How does a small protein hold on to a surface where hydrophobic side chains lie among amides, acids and exposed backbone? It has to cover the greasy parts while giving the polar groups partners to replace the water they lose. That is the problem posed by this patch of helices and loops on a bacterial bifunctional 4-hydroxy-2-oxoglutarate aldolase/2-dehydro-3-deoxy-phosphogluconate aldolase.

The target sequence: MVHKEYIIQEILNHKIIAIARGIYGEKCIKLAQALHKGGIRLLEITFDQSNSQSLKETADTLQQLNCTLGDTMLFGAGTVISTQDVDLAANAGAQFIISPNTDESIIAETLKQGLVSIPGAMTPSEILKANRWGADFVKLFPAAQLGYDYIKSIRAPINHVKLLATGGVNSDNVGSFLKLGMAGVGVGGNLCSKVLVSEGRFDEITGAAMKYIAAVRGDK

The starting design, a 94-residue minibinder: MEYAEISEEEFKKFLDEMAEAMREALKKSDVPISKEDFEEKLKQYREEELEFFREKGGSNPARYMTNARLFARYLFGDNPPDLGDVFQKYFFKR

Here is the predicted structure of the unmutated complex.
């Protein structure tokens, strides 16, 4: 797609991809609005692979988000593990595709559809394979469990691949991951809390988003 | 509000009307793109979207509206033209 480089640049500029897991419909719209008020511009909606009937619910949510907030935010699909998932997400207007694993067929289908490809990886071999297959970013997962020393060791020989740190990222450690040369981060329940959403506590989500934005900018 | 299924002929008309809306917006805009580069991007967008339409069809228009919206943001930054009337004409049941 002619605008794919724009999407890549927006990810590089905004750095934080919020991850909504198990949050759909109107609740997800309210979540996205709260995140936007706090300065977040990138939101991933995950598929629930344990319930095939919920795949349509995720696609419908993506469609609603794009219709409502598509002028000001960018939306992608997460937990994409089949080419059918890529097609569902693409048809709903997702602009980036995030996977937990390094799968050549998912990368290829994502690129064929003109979308930003963000496969998951843990090891140098997975990172370099994803890069060779044309991935635009590589999600380093689970980043906090791997630890800073592991990431520093990876980055020494592999400094040409755009990495997004995901898993265990919070407002206290996001700055450290960026200092290690991560292009950005993925933030799940520490930002997109199912409990806060279910209780309607969206102002607290906005406050949390502001902390992440301040940490990224170095404001403390 | 329900999506209309659109034909390839209708989709080509959508692409033409969207491009004209973009050209009108350029006349009123200070964006630093040359007319030559602007027209080349419109041509590329039209060719790519038509290729996707021929493969995917016209029954799920959310993708086409989202892509048009993002293409407008790509060209104009923070002040893209409002494509709502064009979307209503082609992608929604009357």
């Amino acid at each position: 797609m002619v605008h794919k480089e724009y999407i890549i640049q927006e990810i590089l500029n905004h750095k934080i991809i919020a991850i909504a897991r198990g949050i759909y419909g109107e609740k997800c719209i309210k979540l996205a609005q709260a995140l936007h008020k706090g300065g977040i511009r990138l939101l991933e909606i995950t598929f629930d692979q344990s319930n095939s009937q919920s795949l349509k619910e995720t696609a419908d949510t993506l469609q609603q988000l794009n219709c409502t907030l598509g002028d000001t935010m960018l939306f992608g699909a997460g937990t994409v593990i089949s080419t059918q998932d890529v097609d569902l997400a693409a048809n709903a207007g997702a602009q980036f595709i995030i996977s937990p694993n390094t799968d050549e067929s998912i990368i290829a289908e994502t690129l064929k559809q003109g979308l930003v490809s963000i496969p998951g990886a843990m090891t140098p071999s997975e990172i370099l394979k994803a890069n060779r297959w044309g991935a635009d970013f590589v999600k380093l997962f689970p980043a906090a469990q791997l630890g800073y020393d592991y990431i520093k060791s990876i980055r020494a020989p592999i400094n040409h691949v755009k990495l997004l740190a995901t898993g265990g990222v919070n407002s206290d450690n996001v700055g450290s991951f960026l200092k290690l040369g991560m292009a950005g981060v993925g933030v799940g329940g520490n930002l997109c809390s199912k409990v806060l959403v279910s209780e309607g506590r969206f102002d607290e989500i906005t406050g949390a988003a502001m902390k992440y934005i301040a940490a990224v900018r170095g404001d403390k | 509000m329900e999506y209309a299924e659109i034909s390839e002929e209708e989709f080509k008309k959508f692409l033409d009307e969207m491009a004209e809306a973009m050209r009108e917006a350029l006349k009123k805009s200070d964006v630093p793109i040359s007319k030559e580069d602007f027209e080349e991007k419109l041509k590329q967008y039209r060719e790519e979207e038509l290729e996707f339409f021929r493969e995917k069809g016209g029954s799920n228009p959310a993708r086409y509206m989202t892509n048009a919206r993002l293409f407008a943001r790509y060209l104009f930054g923070d002040n893209p033209p409002d494509l709502g009337d064009v979307f209503q004409k082609y992608f929604f049941k009357r």

All structures and outcomes here are computed, and none has been confirmed by experiment. Each trial mutates the best design so far, which we call the parent sequence.

## Trial 1: Positions 55, 63 and 71

What happens if the binder takes E55N, R63H and F71H together? Glu55 forms a salt bridge with the target's Lys112, Arg63 lies against Ala90 and Asn91 while hydrogen bonding to Gln113, and Phe71 touches Val2.

Predicted binding is greatly reduced. No reliable bound arrangement emerges, and we cannot divide the blame among the mutations.

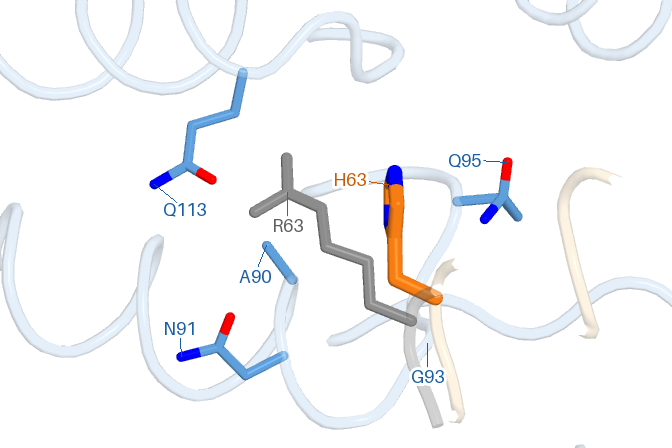
R63H, with the old side chain in gray, the new one in orange, and target residues including Ala90, Asn91 and Gln113 in blue. In every panel, a dashed line is a polar contact in that particular model; the text follows the consensus of the predictions, so the two can differ.

## Trial 2: Position 48

Does the binder's Glu48, in its second helix, need its charge? It rests on the target's Met1 and hydrogen bonds to the backbone of Val2, and E48Q swaps the acid for an amide.

Predicted binding is essentially unchanged. Gln48 keeps both interactions, which suggests that the charge is dispensable. The parent sequence stays.

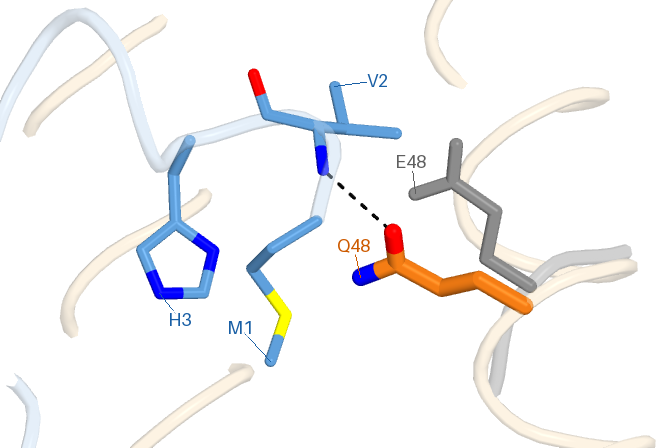
E48Q beside the target's Met1, Val2 and His3.

## Trial 3: Position 63

Can glutamine stand in for the binder's Arg63, in the third helix? R63Q offers a shorter, neutral hydrogen bonder where arginine reaches past the target's Ala90 and Asn91 to Gln113.

The mutant comes out far behind in the prediction, with no dependable placement on the target. Arginine's reach or charge probably matters in this parent sequence.

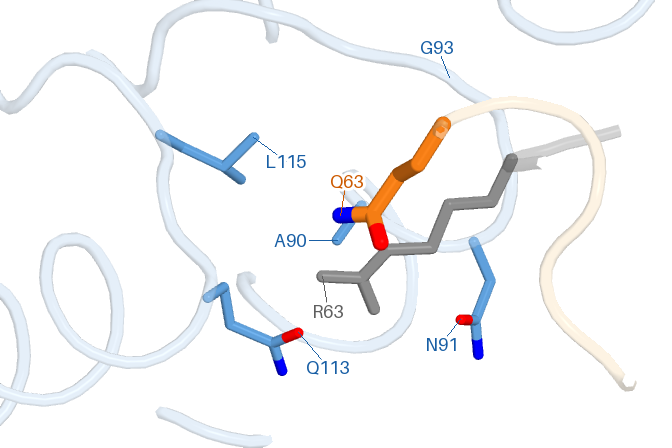
R63Q with the target's Ala90, Asn91 and Gln113.

## Trial 4: Positions 48, 70 and 71

How does the binder fare with E48D, L70F and F71W? Glu48 meets the target's Met1 and Val2, Leu70 nestles among His3, Ile7, Leu74 and Gln95, and Phe71 touches Val2.

It is predicted to bind far more weakly, and its position becomes uncertain. Enlarging neighboring side chains could crowd the interface, but no mutation is isolated here.

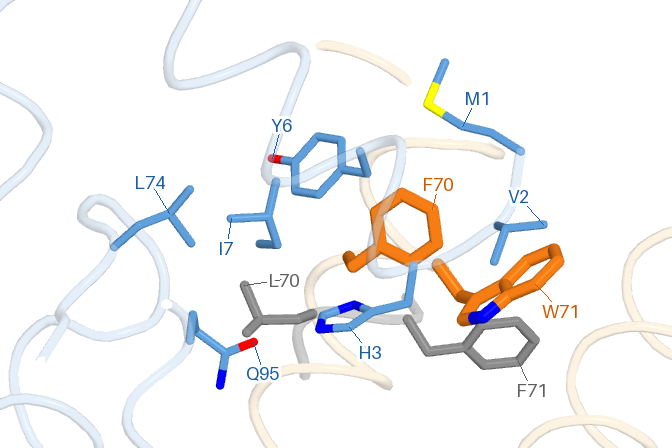
L70F and F71W near the target's Val2, His3, Ile7 and Leu74.

## Trial 5: Position 45

Is valine enough to cover the target's Val2? Y45V puts it in place of the binder's Tyr45, whose ring lies against that residue.

Predicted binding is reduced. Val45 still touches Val2, while the binder's Arg73 loses a hydrogen bond to the backbone of the target's Gly70. The broad ring may help seat the binder, though the contacts leave the cause unclear.

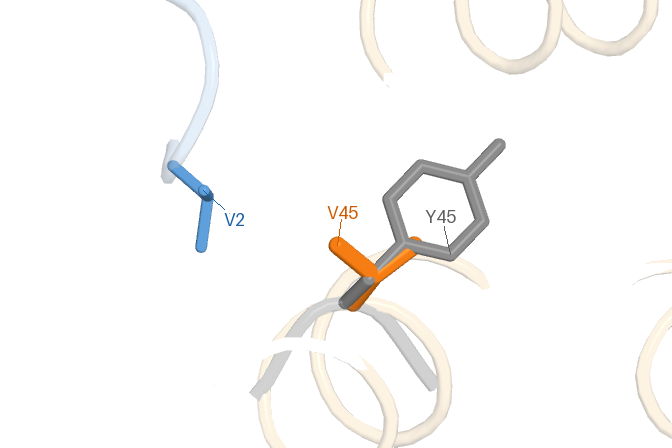
Y45V next to the target's Val2.

## Trial 6: Positions 3, 48 and 70

What if E48D and L70F are combined with Y3N? The binder's Tyr3, in a loop, leans on the target's Gln63, while Glu48 meets Met1 and Val2, and Leu70 sits among His3, Ile7, Leu74 and Gln95.

The prediction is about level, so the parent sequence stays. Asn3 and Asp48 only graze their partners, and Phe70 keeps leucine's neighbors. This casts suspicion on F71W in trial 4, although Y3N also differs between the two trials.

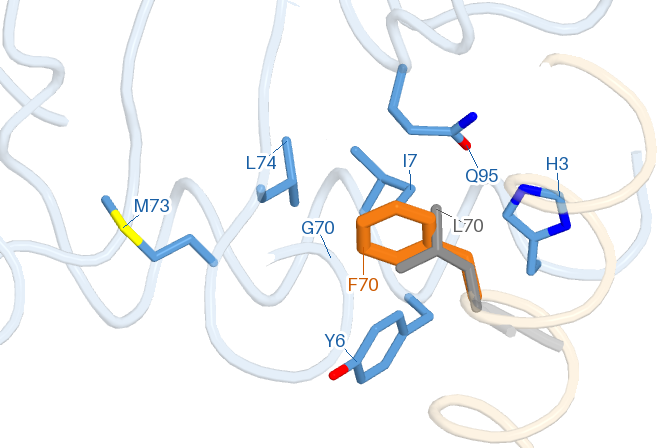
L70F among the target's His3, Tyr6, Ile7, Leu74 and Gln95.

## Trial 7: Position 63

What does R63H do by itself? It puts a compact ring where the binder's arginine stretches along the target's Ala90 and Asn91 to bond with Gln113.

Predicted binding falls sharply, and no convincing complex forms. Histidine, shorter and mostly neutral, probably cannot make the same bonds. This mutation alone could account for trial 1, without clearing its companions.

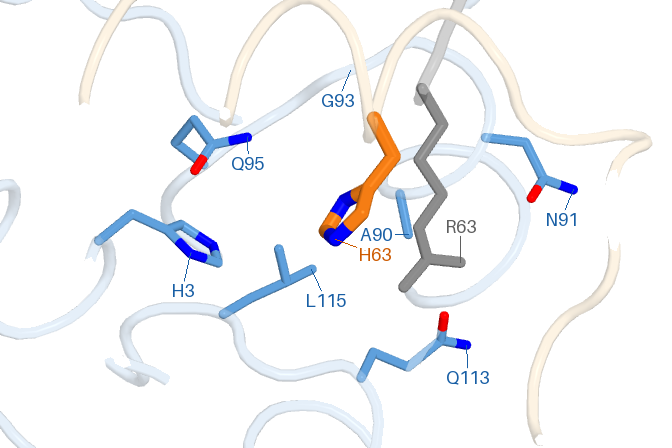
R63H facing the target's Ala90, Asn91 and Gln113.

## Trial 8: Positions 69, 73 and 74

What follows from R69M, R73H and Y74F in the binder's third helix? Arg69 pairs with the target's Asp71 and bonds to the backbone of Asn66. Arg73 bonds to Tyr6 and the backbone of Gly70, Asp71 and Met73, while Tyr74 lies against His3 and Tyr6.

The variant comes out well behind in the prediction and has no trustworthy bound position. Losing both arginines plausibly leaves an acidic loop without partners, but the individual effects are unresolved.

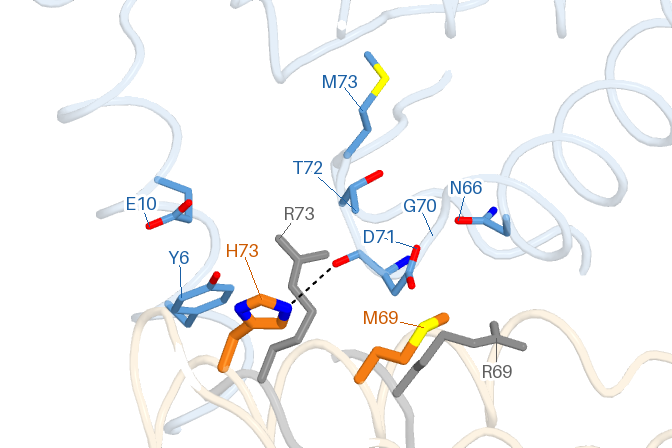
R73H and R69M near the target's Tyr6, Asn66, Gly70 and Asp71.

## Trial 9: Position 70

How does a smaller side chain do among the target's His3, Ile7, Leu74 and Gln95? L70V shortens the binder's leucine there.

The mutant is predicted to bind more tightly and becomes the parent sequence. Val70 gives up Leu74 but gains Tyr6, and the binder's Arg63 trades its bond to the backbone of the target's Gln113 for one to Asn91. Compact valine may let the helix settle more favorably, although trial 6 shows that a larger residue can fit.

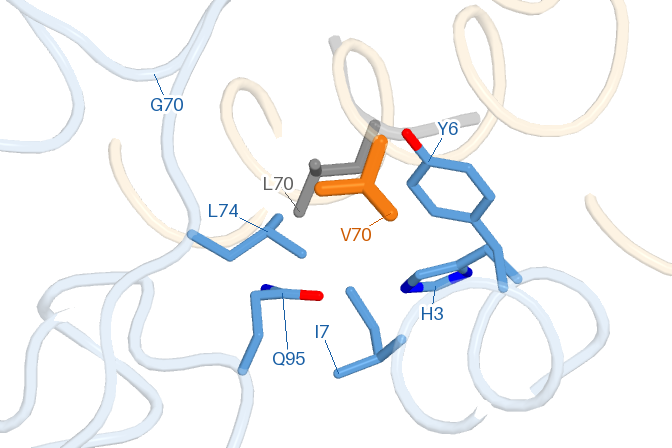
L70V with the target's His3, Tyr6, Ile7, Leu74 and Gln95.

## Trial 10: Position 67

Can serine do the job of the binder's Asn67, which touches the target's His3 and hydrogen bonds to Gln95? N67S keeps the position polar but shortens it.

Predicted binding is reduced. Ser67 only brushes the target's Met1 and His3, and the binder's Arg63 loses its bonds to Asn91 and Gln113. Serine seems too short to support this stretch of the interface.

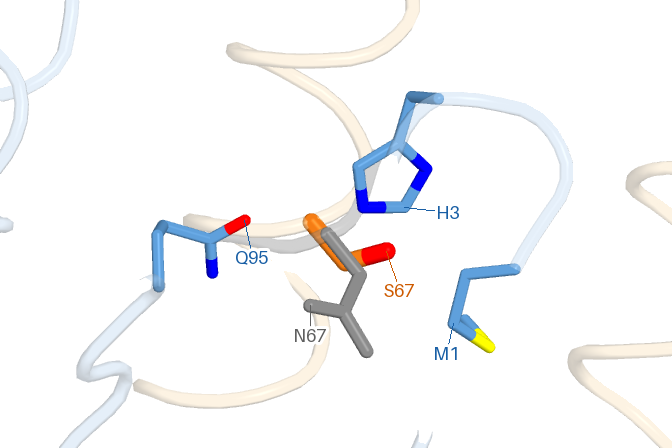
N67S near the target's Met1, His3 and Gln95.

## Trial 11: Position 63

What about an aromatic ring in place of the binder's Arg63? R63F replaces a side chain that now lies along the target's Ala90 and Asn91 and bonds to Asn91 and Gln113.

The design is predicted to bind much more weakly, with no settled placement. Phenylalanine cannot supply those hydrogen bonds, on which this parent sequence appears to rely.

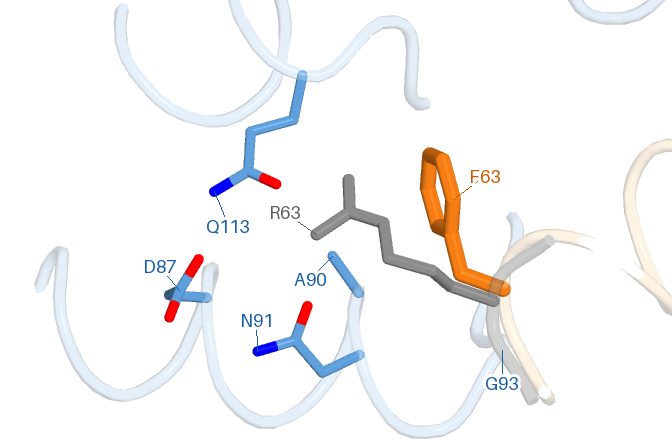
R63F beside the target's Ala90, Asn91 and Gln113.

## Trial 12: Positions 38, 52 and 66

How do F38L, F52Q and T66V act together? The binder's Phe38 has no lasting contact with the target, Phe52 rests on the target's Met1 and Gln113, and Thr66 sits against Asn66, Gly93 and Gln95.

The combination comes out ahead in the prediction, and all three mutations are carried forward. Leu38 remains off the interface, Gln52 makes only glancing contact, and Val66 keeps threonine's neighbors. The binder's Phe92 also reaches the target's Cys67. Replacing a hydroxyl with a methyl at position 66 may make burial cheaper, but no single mutation can claim the gain.

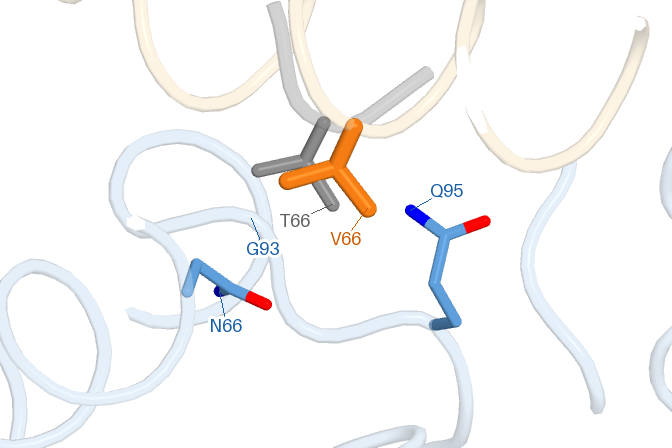
T66V against the target's Asn66, Gly93 and Gln95.

## Trial 13: Position 63

What does R63F do in this new parent sequence? The binder's Arg63 still lies along the target's Ala90 and Asn91, bonding to Asn91 and Gln113.

This time predicted binding is about the same, and arginine is retained. Phe63 rests on Ala90, and the binder's Gln52 gains a bond to the backbone of the target's Lys112. The mutations from trial 12 may have made the interface less dependent on arginine, a reminder that a substitution's effect depends on its background.

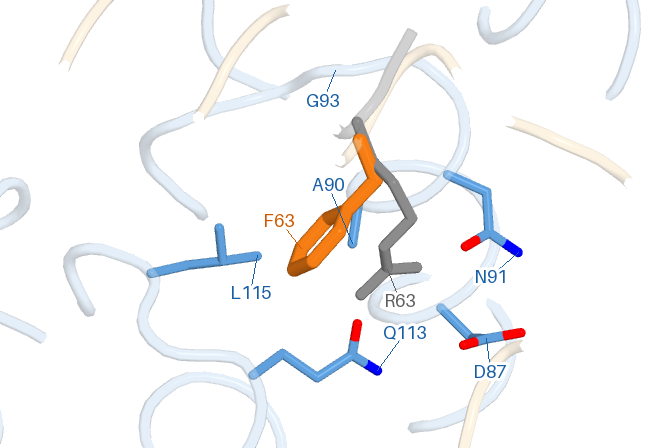
R63F with the target's Asp87, Ala90, Asn91 and Gln113.

## Trial 14: Position 49

What changes when the binder's Glu49, now only skimming the target's Met1 and His3, becomes methionine through E49M?

Predicted binding is improved, and the mutation joins the parent sequence. Met49 settles against the target's Met1, where a flexible hydrophobic chain is probably a better partner than a carboxylate. The gain comes even though the binder's Asn67 loses its bond to the target's Gln95 and Phe71 leaves Val2.

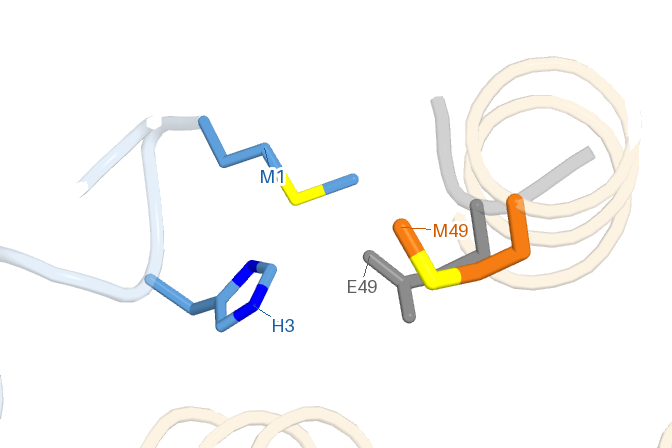
E49M beside the target's Met1 and His3.

## Trial 15: Positions 48, 49 and 69

Where do E48Y, M49V and R69N leave the binder? Glu48 and Met49 both touch the target's Met1, while Arg69 lies on Gly70, bonds to the backbone of Asn66 and pairs with Asp71.

They put it far behind in the prediction. Tyr48 reaches the target's Met1 and His3, but Val49 loses steady contact and Asn69 scarcely meets Gly70 and Asp71. The lost salt bridge and the lost methionine packing could each contribute.

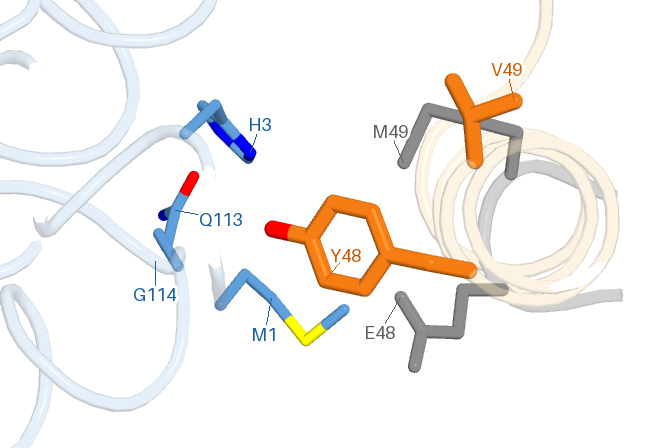
E48Y and M49V near the target's Met1 and His3.

## Trial 16: Position 71

Does the binder need a ring at Phe71, which now lies against the target's His3? F71L keeps the position hydrophobic but makes it aliphatic.

The mutant is predicted to bind more weakly. Leu71 hardly reaches His3, and the binder's Tyr45 loses contact with it too. Phenylalanine's size and shape probably suit this spot, since histidine and tryptophan also did poorly, though only alongside other mutations.

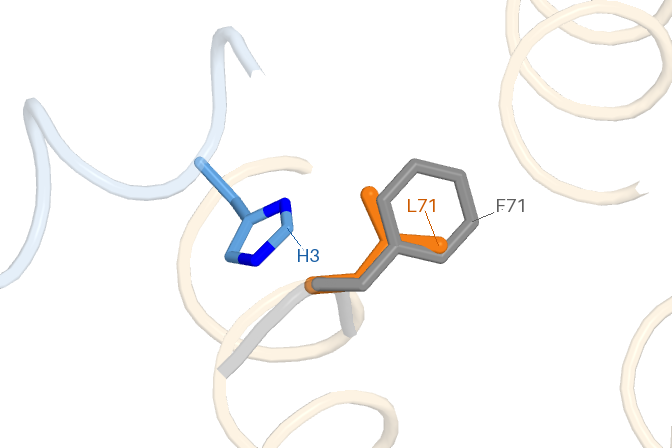
F71L next to the target's His3.

## Trial 17: Position 69

How much does the binder's Arg69 contribute by itself? R69A trims to a methyl the side chain that meets the target's Asp71, Gly70 and Asn66 backbone.

Predicted binding is strongly reduced. Ala69 makes no lasting contact, and the binder's Arg73 loses its bond to the backbone of the target's Gly70. Arginine's length and charge likely anchor the helix to this loop, which also fits trials 8 and 15.

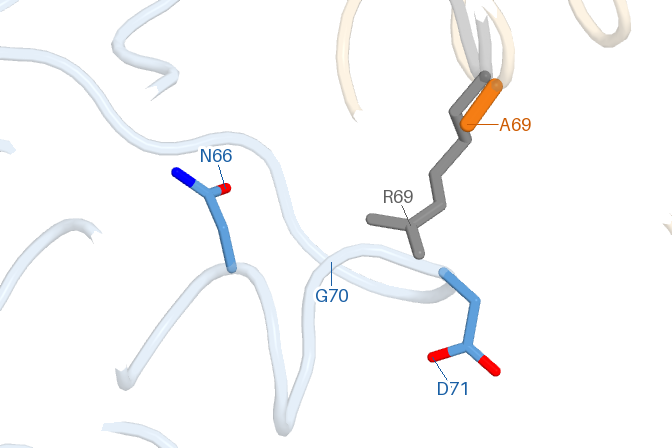
R69A facing the target's Asn66, Gly70 and Asp71.

## What this target asks of a binder

The best design comes from trial 14 and carries F38L, E49M, F52Q, T66V and L70V. It is predicted to bind far more tightly than the starting design, with a confidently modelled interface.

Its sequence: MEYAEISEEEFKKFLDEMAEAMREALKKSDVPISKEDLEEKLKQYREEMLEQFREKGGSNPARYMVNARVFARYLFGDNPPDLGDVFQKYFFKR

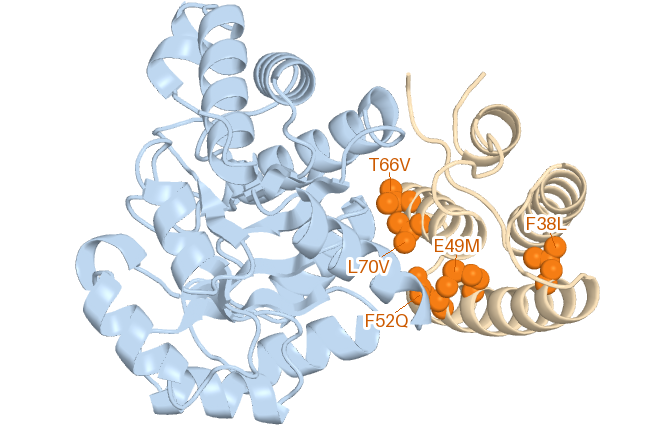
The final complex, with the target in pale blue, the binder in pale orange and the side chains that differ from the start as orange spheres.

The predictions favor a third helix that sets long, positive side chains beside compact hydrophobic ones. The binder's Arg69 pairs with the target's Asp71, and Arg73, never tested alone, grips the same loop. Arg63 reaches the target's Asp87, Asn91 and Gln113 and is the safest choice at its position, though one background tolerates phenylalanine. Between them, Val70 fits against the target's His3, Tyr6 and Ile7, while Val66, whose own contribution is unresolved, covers Asn66 and Gly93.

Around the target's N-terminus, the predictions favor methionine at binder position 49 against Met1, with Tyr45, Phe71 and Asn67 meeting His3. Position 48 appears more forgiving and needs no charge. They argue against shortening Arg69 or Asn67, placing histidine or glutamine at position 63, and trading the rings at 45 and 71 for smaller aliphatic side chains.